Interviewer: The target is a bacterial four helix bundle protein.

Target sequence: MKINSFKDLLVWEKAHTLVLEIYKMTQSFPGNEQFGLISQIRRSSISVCANIAEGYVKSKNDFIRFLDIARGSLEETKCHLILSKDLGYCSEAHFNKLFSLSDEVGKMLYSLKHNLRY

Starting minibinder: DDDDDDIIVKQLFKDLADMVRQRARRMEEEGDSDDEKNKAALVLFKFILKHLKAFEGKSPEAAEKLEKIKKLKDKFKSSDMDAIEALKALAEIL

In silico complex, binder last:
């Protein structure tokens, strides 16, 4: 397994895009959320990417475990996106864009895990 | 604009530095083999470089740090530099 090849994973590239979009969106959030929702959604989205990348260099069974951790971080990120919309911090259109991207990452994580098992 | 992108880059650097330190600490505590630590460290370098590259043309600070991190990664790849030492240096650049 070559370390350079994790960058070629489509799921990693999509998760990376999600991180960047979350940083851009949260720039407009209220300052009182800096150490609350802003910090939490940014950290959980980074965790998705980091777990995919770290797991890629492990054994197959460990990679599957890291993909499950990444999925958990992704679900946390989706929860925070819903909160961001419900609290009025982002537009419905912005929410739909990022939630759809999150959902796509989730489908890719499932597909990758499935291919590793079967 | 450039000021907004620079603010985003600074915030991302801080979050990435915290993440790198946390993972280095975990590697020390869990007793990963040297080979496992080296592979994970190199992946973290490439992960960080990819995340910061989006801002290379938008933030002079990002461009400067990207160049320093590339040199550190090359030094780590070309020597038997300790993986934990390399990750601590990476976090200091960020």
């Amino acid at each position: 397994m070559k370390i350079n090849s994790f960058k070629d994973l489509l799921v990693w590239e999509k998760a990376h895009t999600l991180v960047l979009e979350i940083y851009k969106m949260t720039q407009s959030f209220p300052g009182n959320e800096q150490f609350g929702l802003i910090s939490q959604i940014r950290r959980s989205s980074i965790s998705v990417c980091a777990n995919i990348a770290e797991g890629y260099v492990k054994s197959k069974n460990d990679f599957i475990r890291f993909l499950d951790i990444a999925r958990g971080s992704l679900e946390e990120t989706k929860c925070h996106l819903i909160l961001s919309k419900d609290l009025g911090y982002c537009s419905e259109a912005h929410f739909n864009k990022l939630f759809s991207l999150s959902d796509e990452v989730g489908k890719m994580l499932y597909s990758l895990k499935h291919n590793l098992r079967y | 604009d450039d000021d907004d992108d620079d603010i985003i880059v600074k915030q991302l650097f801080k979050d990435l530095a915290d993440m790198v330190r946390q993972r280095a600490r975990r590697m020390e505590e869990e007793g990963d083999s040297d080979d496992e630590k080296n592979k994970a460290a190199l992946v973290l370098f490439k992960f960080i470089l990819k995340h910061l590259k989006a801002f290379e043309g938008k933030s002079p600070e990002a461009a400067e740090k990207l160049e320093k991190i590339k040199k550190l990664k090359d030094k780590f790849k070309s020597s038997d530099m300790d993986a934990i030492e390399a990750l601590k240096a990476l976090a200091e650049i960020l």

Every structure and outcome here is a computed prediction, with nothing measured in a lab.

Take L16I, R23A and A54P. Binder Leu16 and Ala54 graze target Ile46 and Leu20, respectively, while binder Arg23 rests on target Ala50 and forms a salt bridge with Glu54. Is this variant predicted to strengthen or weaken binding?

Designer: Predicted to weaken it, with no reliable pose. The lost charge pair or a proline in the second helix could be responsible.

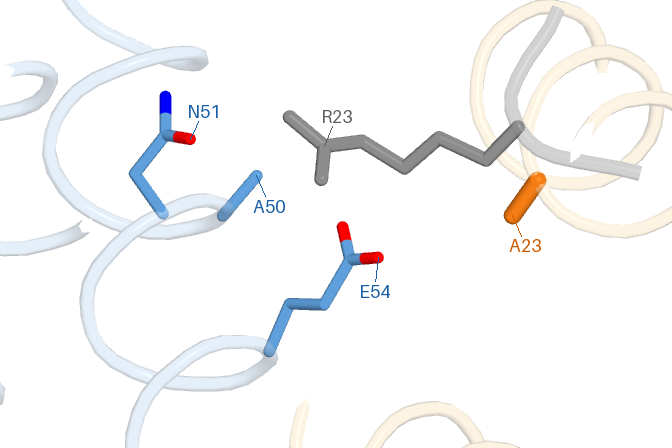
R23A beside target Ala50, Asn51 and Glu54, with old side chains gray, new ones orange and target residues blue. Here and below, any dashes link polar atoms that lie close in one sampled model; some don't hold up in repeat predictions, and the text doesn't count them.

Interviewer: After R23N alone, replacing that same arginine, does the binder bind more or less avidly?

Designer: Less avidly, the prediction suggests, and its placement is uncertain. Asparagine is short and neutral, so it probably cannot replace the bridge to target Glu54.

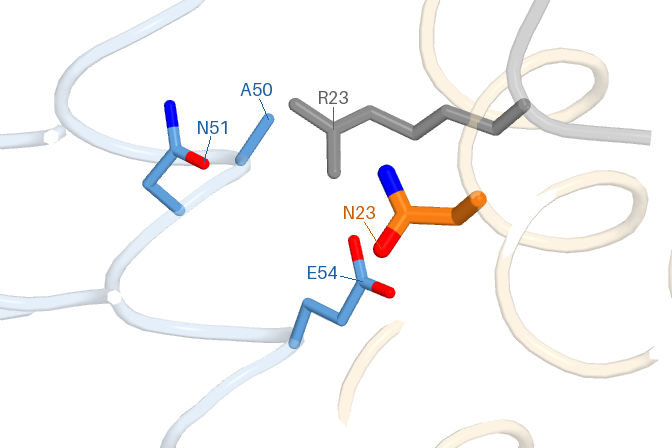
R23N with target Ala50, Asn51 and Glu54.

Interviewer: Binder Ile7 brushes target Gln27, binder Asp15 hydrogen-bonds to target Tyr23, and binder Asn38 has no lasting contact. Would swapping the incumbent for I7N, D15F and N38L improve our hit?

Designer: No, a large predicted setback, without a dependable pose. Phenylalanine cannot make the aspartate's hydrogen bond, though the other substitutions may contribute.

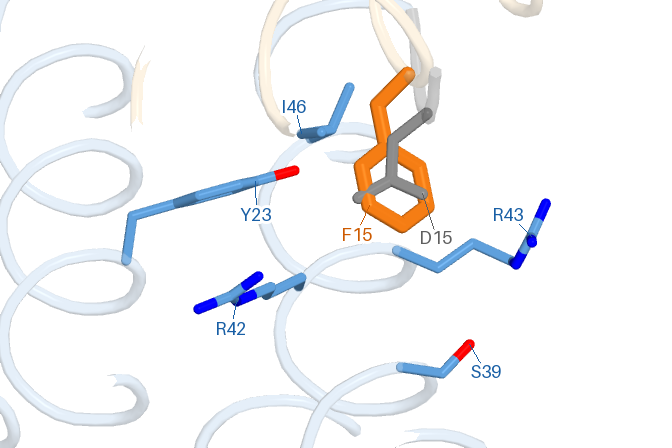
D15F with target Tyr23, Arg42 and Arg43.

Interviewer: Binder Leu42 lies against target Ile3. Predict the outcome of L42A on complex formation.

Designer: It is predicted to be essentially unaffected. Alanine loses the contact, which therefore seems dispensable. The starting design remains the incumbent.

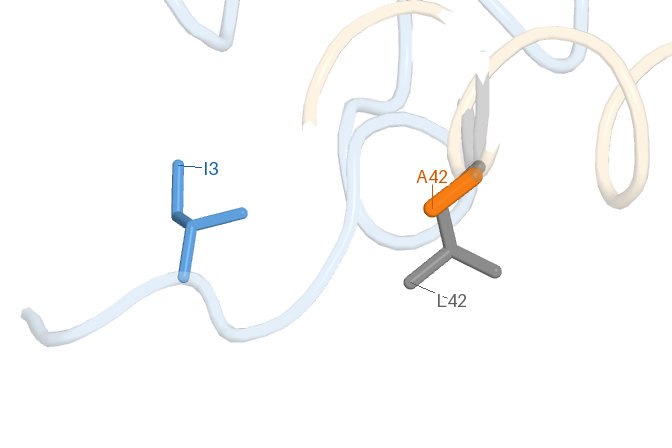
L42A with target Ile3.

Interviewer: Binder Phe47, in the second helix, sits against target Trp12, Cys49 and Ala50. Should F47M strengthen or weaken binding?

Designer: It is predicted to strengthen it greatly, and becomes the incumbent. Methionine keeps those partners and adds target Phe6, perhaps because a flexible chain fits this hydrophobic patch better than a rigid ring. Binder Met19 and Ala40 also gain contacts with target Ile46 and Glu54, respectively, although binder Glu36 now approaches the like-charged target Asp62.

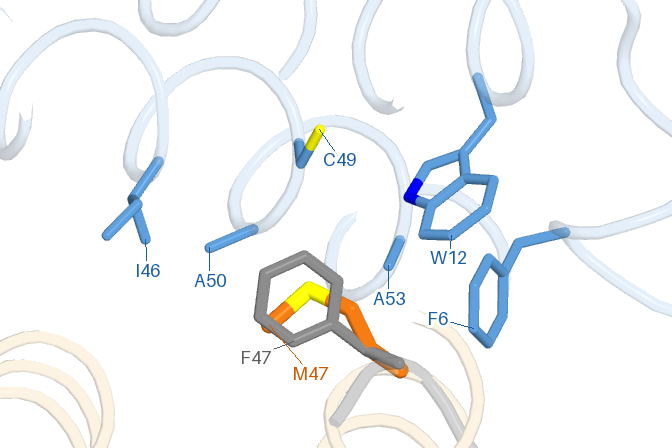
F47M with target Phe6, Trp12, Cys49 and Ala50.

Interviewer: Binder Arg23 now also hydrogen-bonds to target Asn51. Binder Asp32, in the loop, and Glu36 lie near target Glu54 and Asp62, respectively. After R23H, D32Q and E36N, is binding more or less avid?

Designer: Much less avid in the prediction, with no trustworthy pose. Removing like charges ought to help, so I suspect the shorter, mostly neutral histidine, although it is not tested alone.

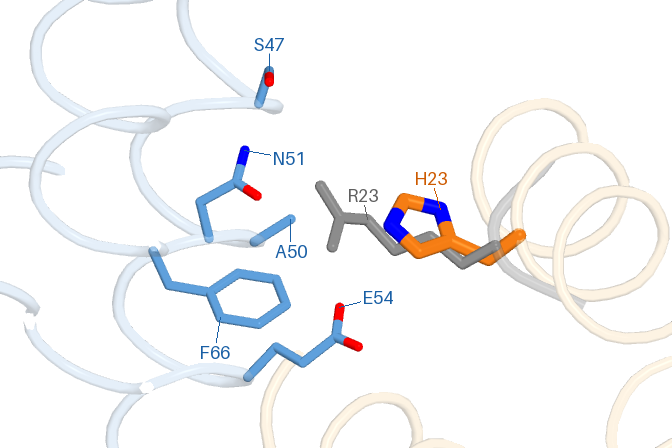
R23H with target Ala50, Asn51 and Glu54.

Interviewer: Binder Leu16 contacts target Ile46, binder Ala40 meets target Glu54, and binder Lys50 lies along target Lys7 and Trp12. Would L16A, A40S and K50D improve on the incumbent?

Designer: No, a major predicted setback, with no settled placement. Alanine and aspartate both remove nonpolar surface used for packing, which may explain it.

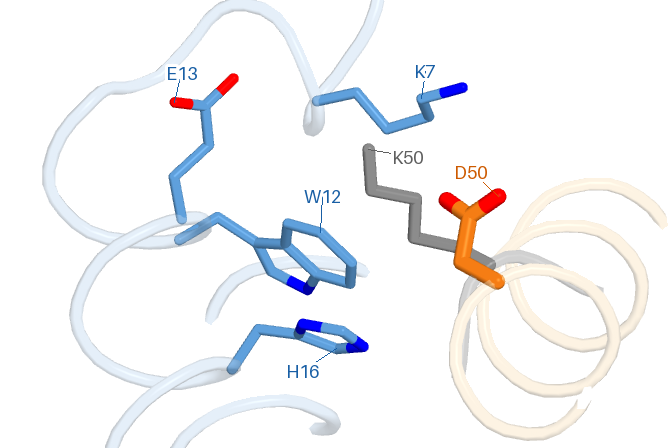
K50D with target Lys7, Trp12, Glu13 and His16.

Interviewer: What do I8D, D18P and K50L do to complex formation? Binder Ile8 nestles against target Tyr23, Lys24 and Gln27, binder Asp18 pairs with target Arg43, and binder Lys50 is as before.

Designer: It is predicted to be strongly disfavoured. Binder Asp8 only skims target Gln27, binder Pro18 loses the salt bridge, and binder Leu50 keeps only target Trp12. Binder Gln11 and Ala40 lose contacts too. Lost packing and a proline distorting the first helix are both plausible causes.

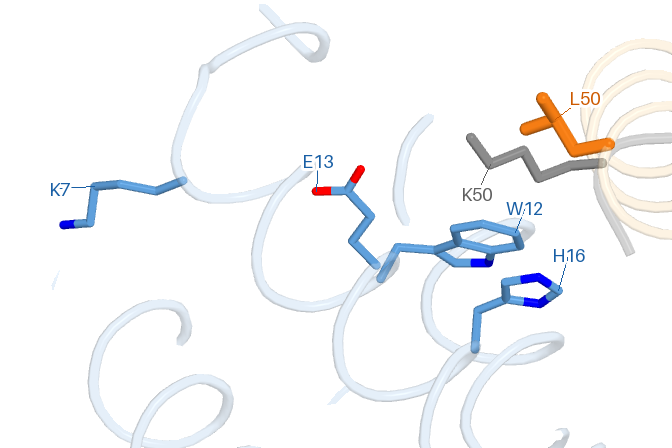
K50L with target Lys7, Trp12, Glu13 and His16.

Interviewer: Binder Gln11 hydrogen-bonds to target Arg42. Binder Met27 grazes target Glu54, which binder Ala40 contacts more fully. Do Q11D, M27L and A40V strengthen or weaken binding?

Designer: They are predicted to strengthen it, and all three carry forward. Binder Asp11 forms a salt bridge with target Arg42 and leans on Tyr23, while binder Leu27 and Val40 keep their predecessors' contacts. The new charge pair is the likeliest reason, but no variant isolates it.

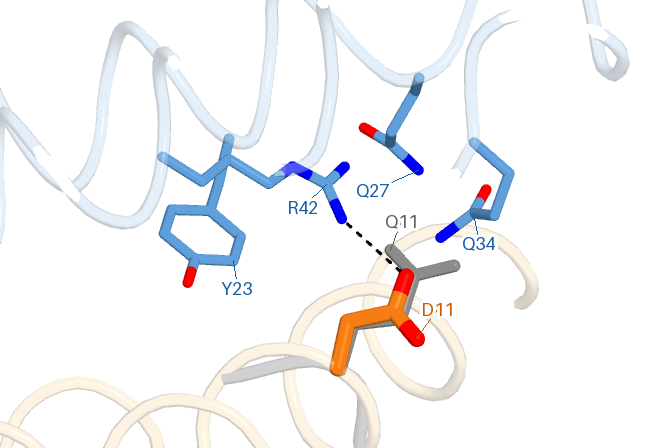
Q11D with target Tyr23 and Arg42.

Interviewer: Binder Asp4 makes a backbone hydrogen bond with target Gln27. After D4K, is binding more or less avid?

Designer: Apparently neither; predicted binding holds steady, so the incumbent stays. Lysine just brushes target Gln27, and binder Asp15 loses a salt bridge to target Arg43. Neither lost bond appears essential.

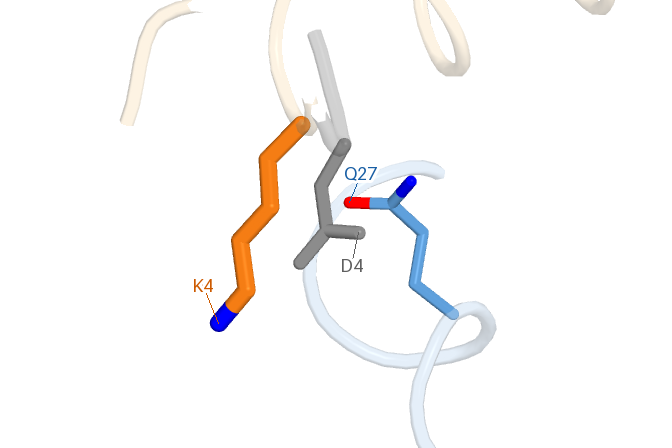
D4K with target Gln27.

Interviewer: Binder Arg23 still engages target Ala50, Asn51 and Glu54. Would R23Q improve our hit?

Designer: No, a large predicted setback. Glutamine hardly reaches target Glu54, binder Val43 and Lys46 come off target Phe6, and binder Asp4 loses its hydrogen bond. The positive charge may help seat the whole binder.

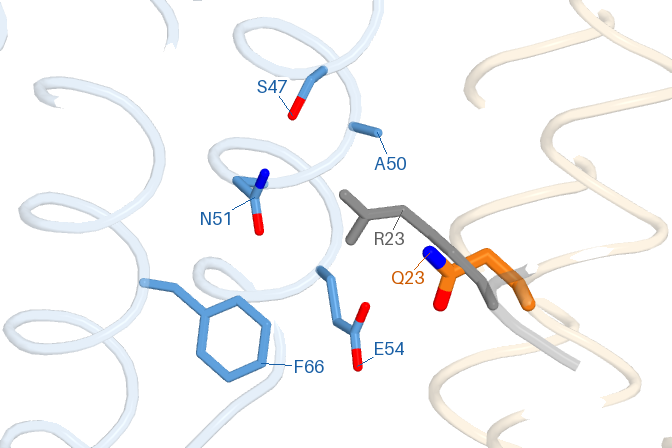
R23Q with target Ala50, Asn51 and Glu54.

Interviewer: Predict complex formation with D5I, R23K and H51L. Besides that arginine, these replace binder Asp5, which skims target Gln27, and binder His51, which contacts target Trp12 and hydrogen-bonds to His16.

Designer: It is predicted to stay about the same, and nothing carries forward. Binder Ile5 has no stable partner, and binder Leu51 touches only target His16. Binder Lys23 preserves the bonds to target Asn51 and Glu54, suggesting that a long, positive side chain is what counts there.

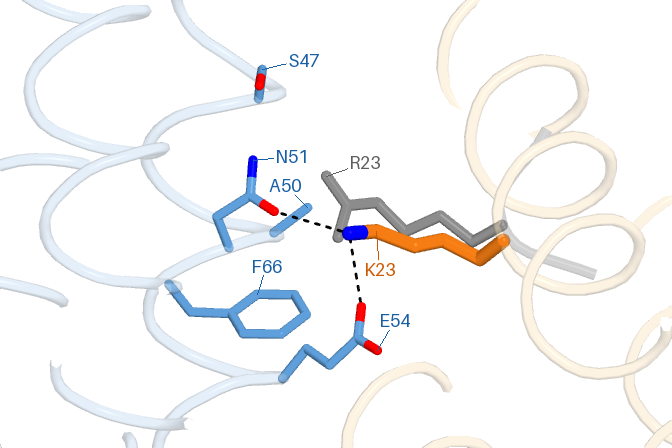
R23K with target Ala50, Asn51 and Glu54.

Interviewer: Binder Asp15 hydrogen-bonds to target Tyr23 and pairs with Arg43. Does D15R strengthen or weaken binding?

Designer: It is predicted to weaken it sharply. Arginine trades those partners for target Ser39 and Ile46. Binder Asp11 and His51 gain contacts, while binder Asp4 and Leu16 lose theirs. A bulky positive group probably suits the neighbourhood of target Arg42 and Arg43 poorly.

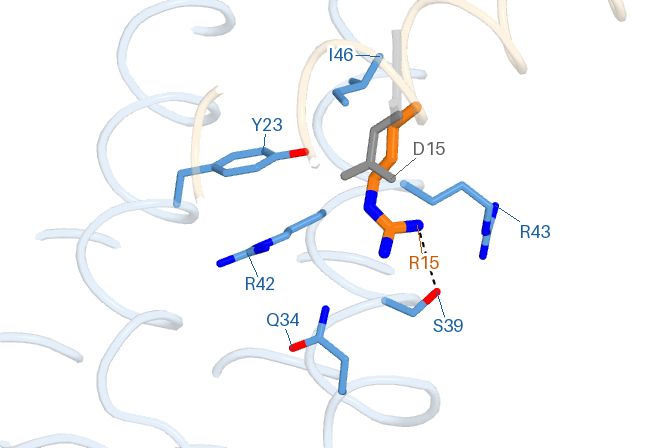
D15R with target Tyr23, Ser39, Arg42, Arg43 and Ile46.

Interviewer: Binder Asp11 and Asp15 both meet target Tyr23 and pair with Arg42 and Arg43, respectively; binder Val40 rests on target Glu54. After D11W, D15W and V40N, is binding more or less avid?

Designer: Far less avid, as modelled, and no convincing pose emerges. Two large rings probably crowd the site while removing both charge pairs, though the asparagine's share is unknown.

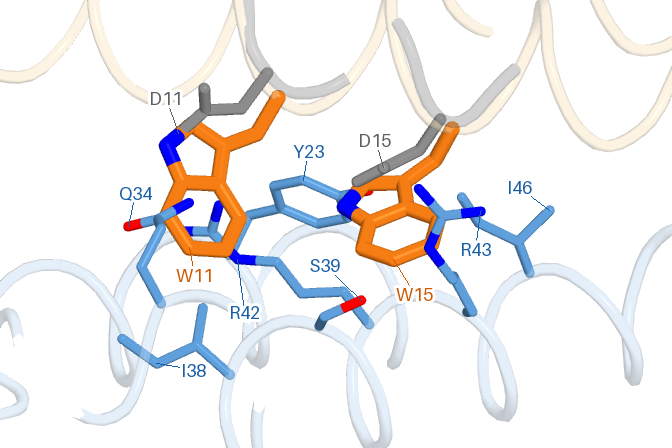
D15W and D11W, laid onto the earlier design's pose, with target Tyr23, Arg42 and Arg43.

Interviewer: Binder Asp5 skims target Gln27, binder Asp32 now pairs with target Lys58, and binder Lys39 touches target Val57. Would D5Y, D32N and K39P improve on the incumbent?

Designer: No, the prediction is a lateral change, so the incumbent stays. Binder Pro39 still meets target Val57, binder Tyr5 and Asn32 have no persistent partners, and binder Asp4 loses its hydrogen bond. The contacts don't explain why these losses cost so little.

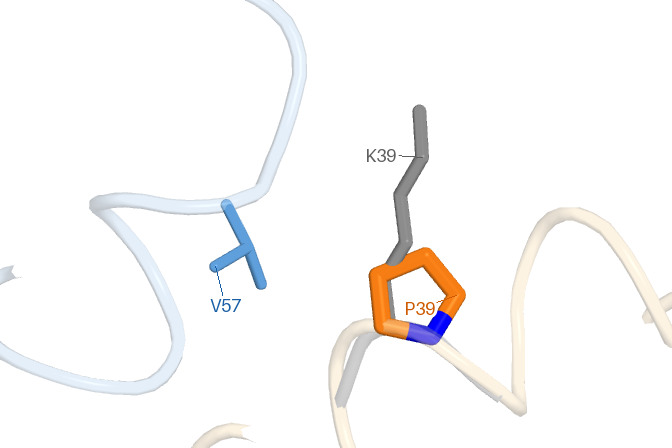
K39P with target Val57.

Interviewer: Predict complex formation with D32E, V43A and H51F. Binder Asp32 pairs with target Lys58, binder Val43 covers target Phe6, Ala53 and Val57, and binder His51 meets target Trp12 and His16.

Designer: It is predicted to be favoured, and all three are kept. Binder Glu32 retains the salt bridge, and binder Ala43 keeps target Phe6 and Val57. Binder Phe51 gives up a hydrogen bond but spans target His16, Val19, Leu20 and Cys49. Its ring may fill this largely nonpolar patch better than histidine or leucine, though the gain belongs to the trio.

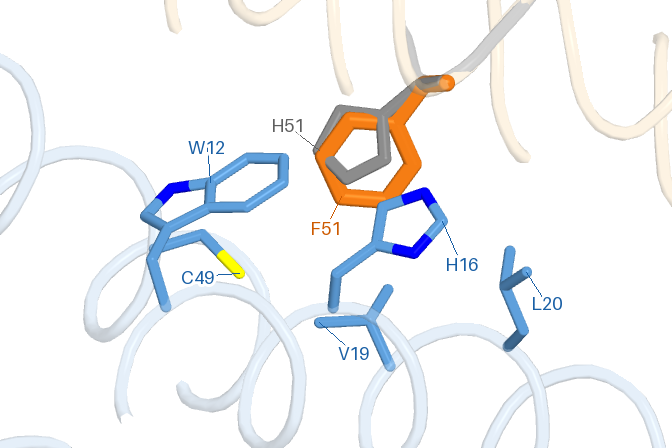
H51F with target Trp12, His16, Val19, Leu20 and Cys49.

Interviewer: Which design is best overall?

Designer: That one, carrying Q11D, M27L, D32E, A40V, V43A, F47M and H51F. It has a confidently modelled interface and is predicted to bind far better than the start.

Final sequence: DDDDDDIIVKDLFKDLADMVRQRARRLEEEGESDDEKNKVALALFKMILKFLKAFEGKSPEAAEKLEKIKKLKDKFKSSDMDAIEALKALAEIL

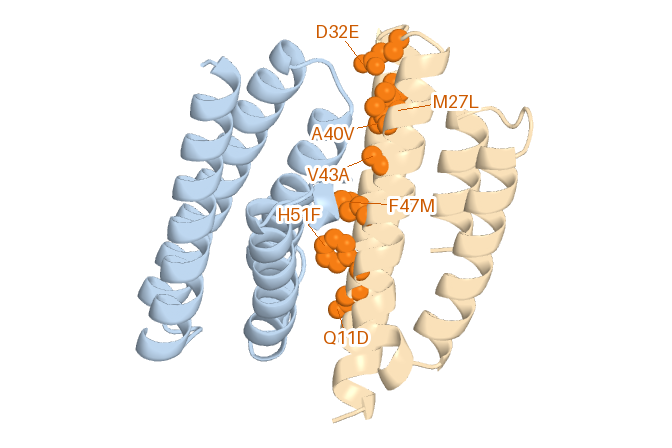
The final complex, with the target pale blue, the binder pale orange and side chains that differ from the start as orange spheres.

Interviewer: What does this target want from a binder?

Designer: The predictions favor hydrophobic packing flanked by matched charges. On the binder's second helix, that means flexible Met47 against target Phe6, Trp12, Cys49 and Ala50, and probably aromatic Phe51 against target Val19 and Leu20. On the first helix, they favor arginine, or possibly lysine, at binder position 23 for target Glu54, and aspartates at 11 and 15 for target Arg42 and Tyr23. Binder Ile8, Leu16 and Lys50 supply packing that seems worth keeping, while binder positions 4, 5 and 42 look tolerant.

They disfavor short or neutral residues at binder position 23 and bulky or positive ones at 15. Prolines at 18 or 54 also look risky, although both appear only alongside other substitutions.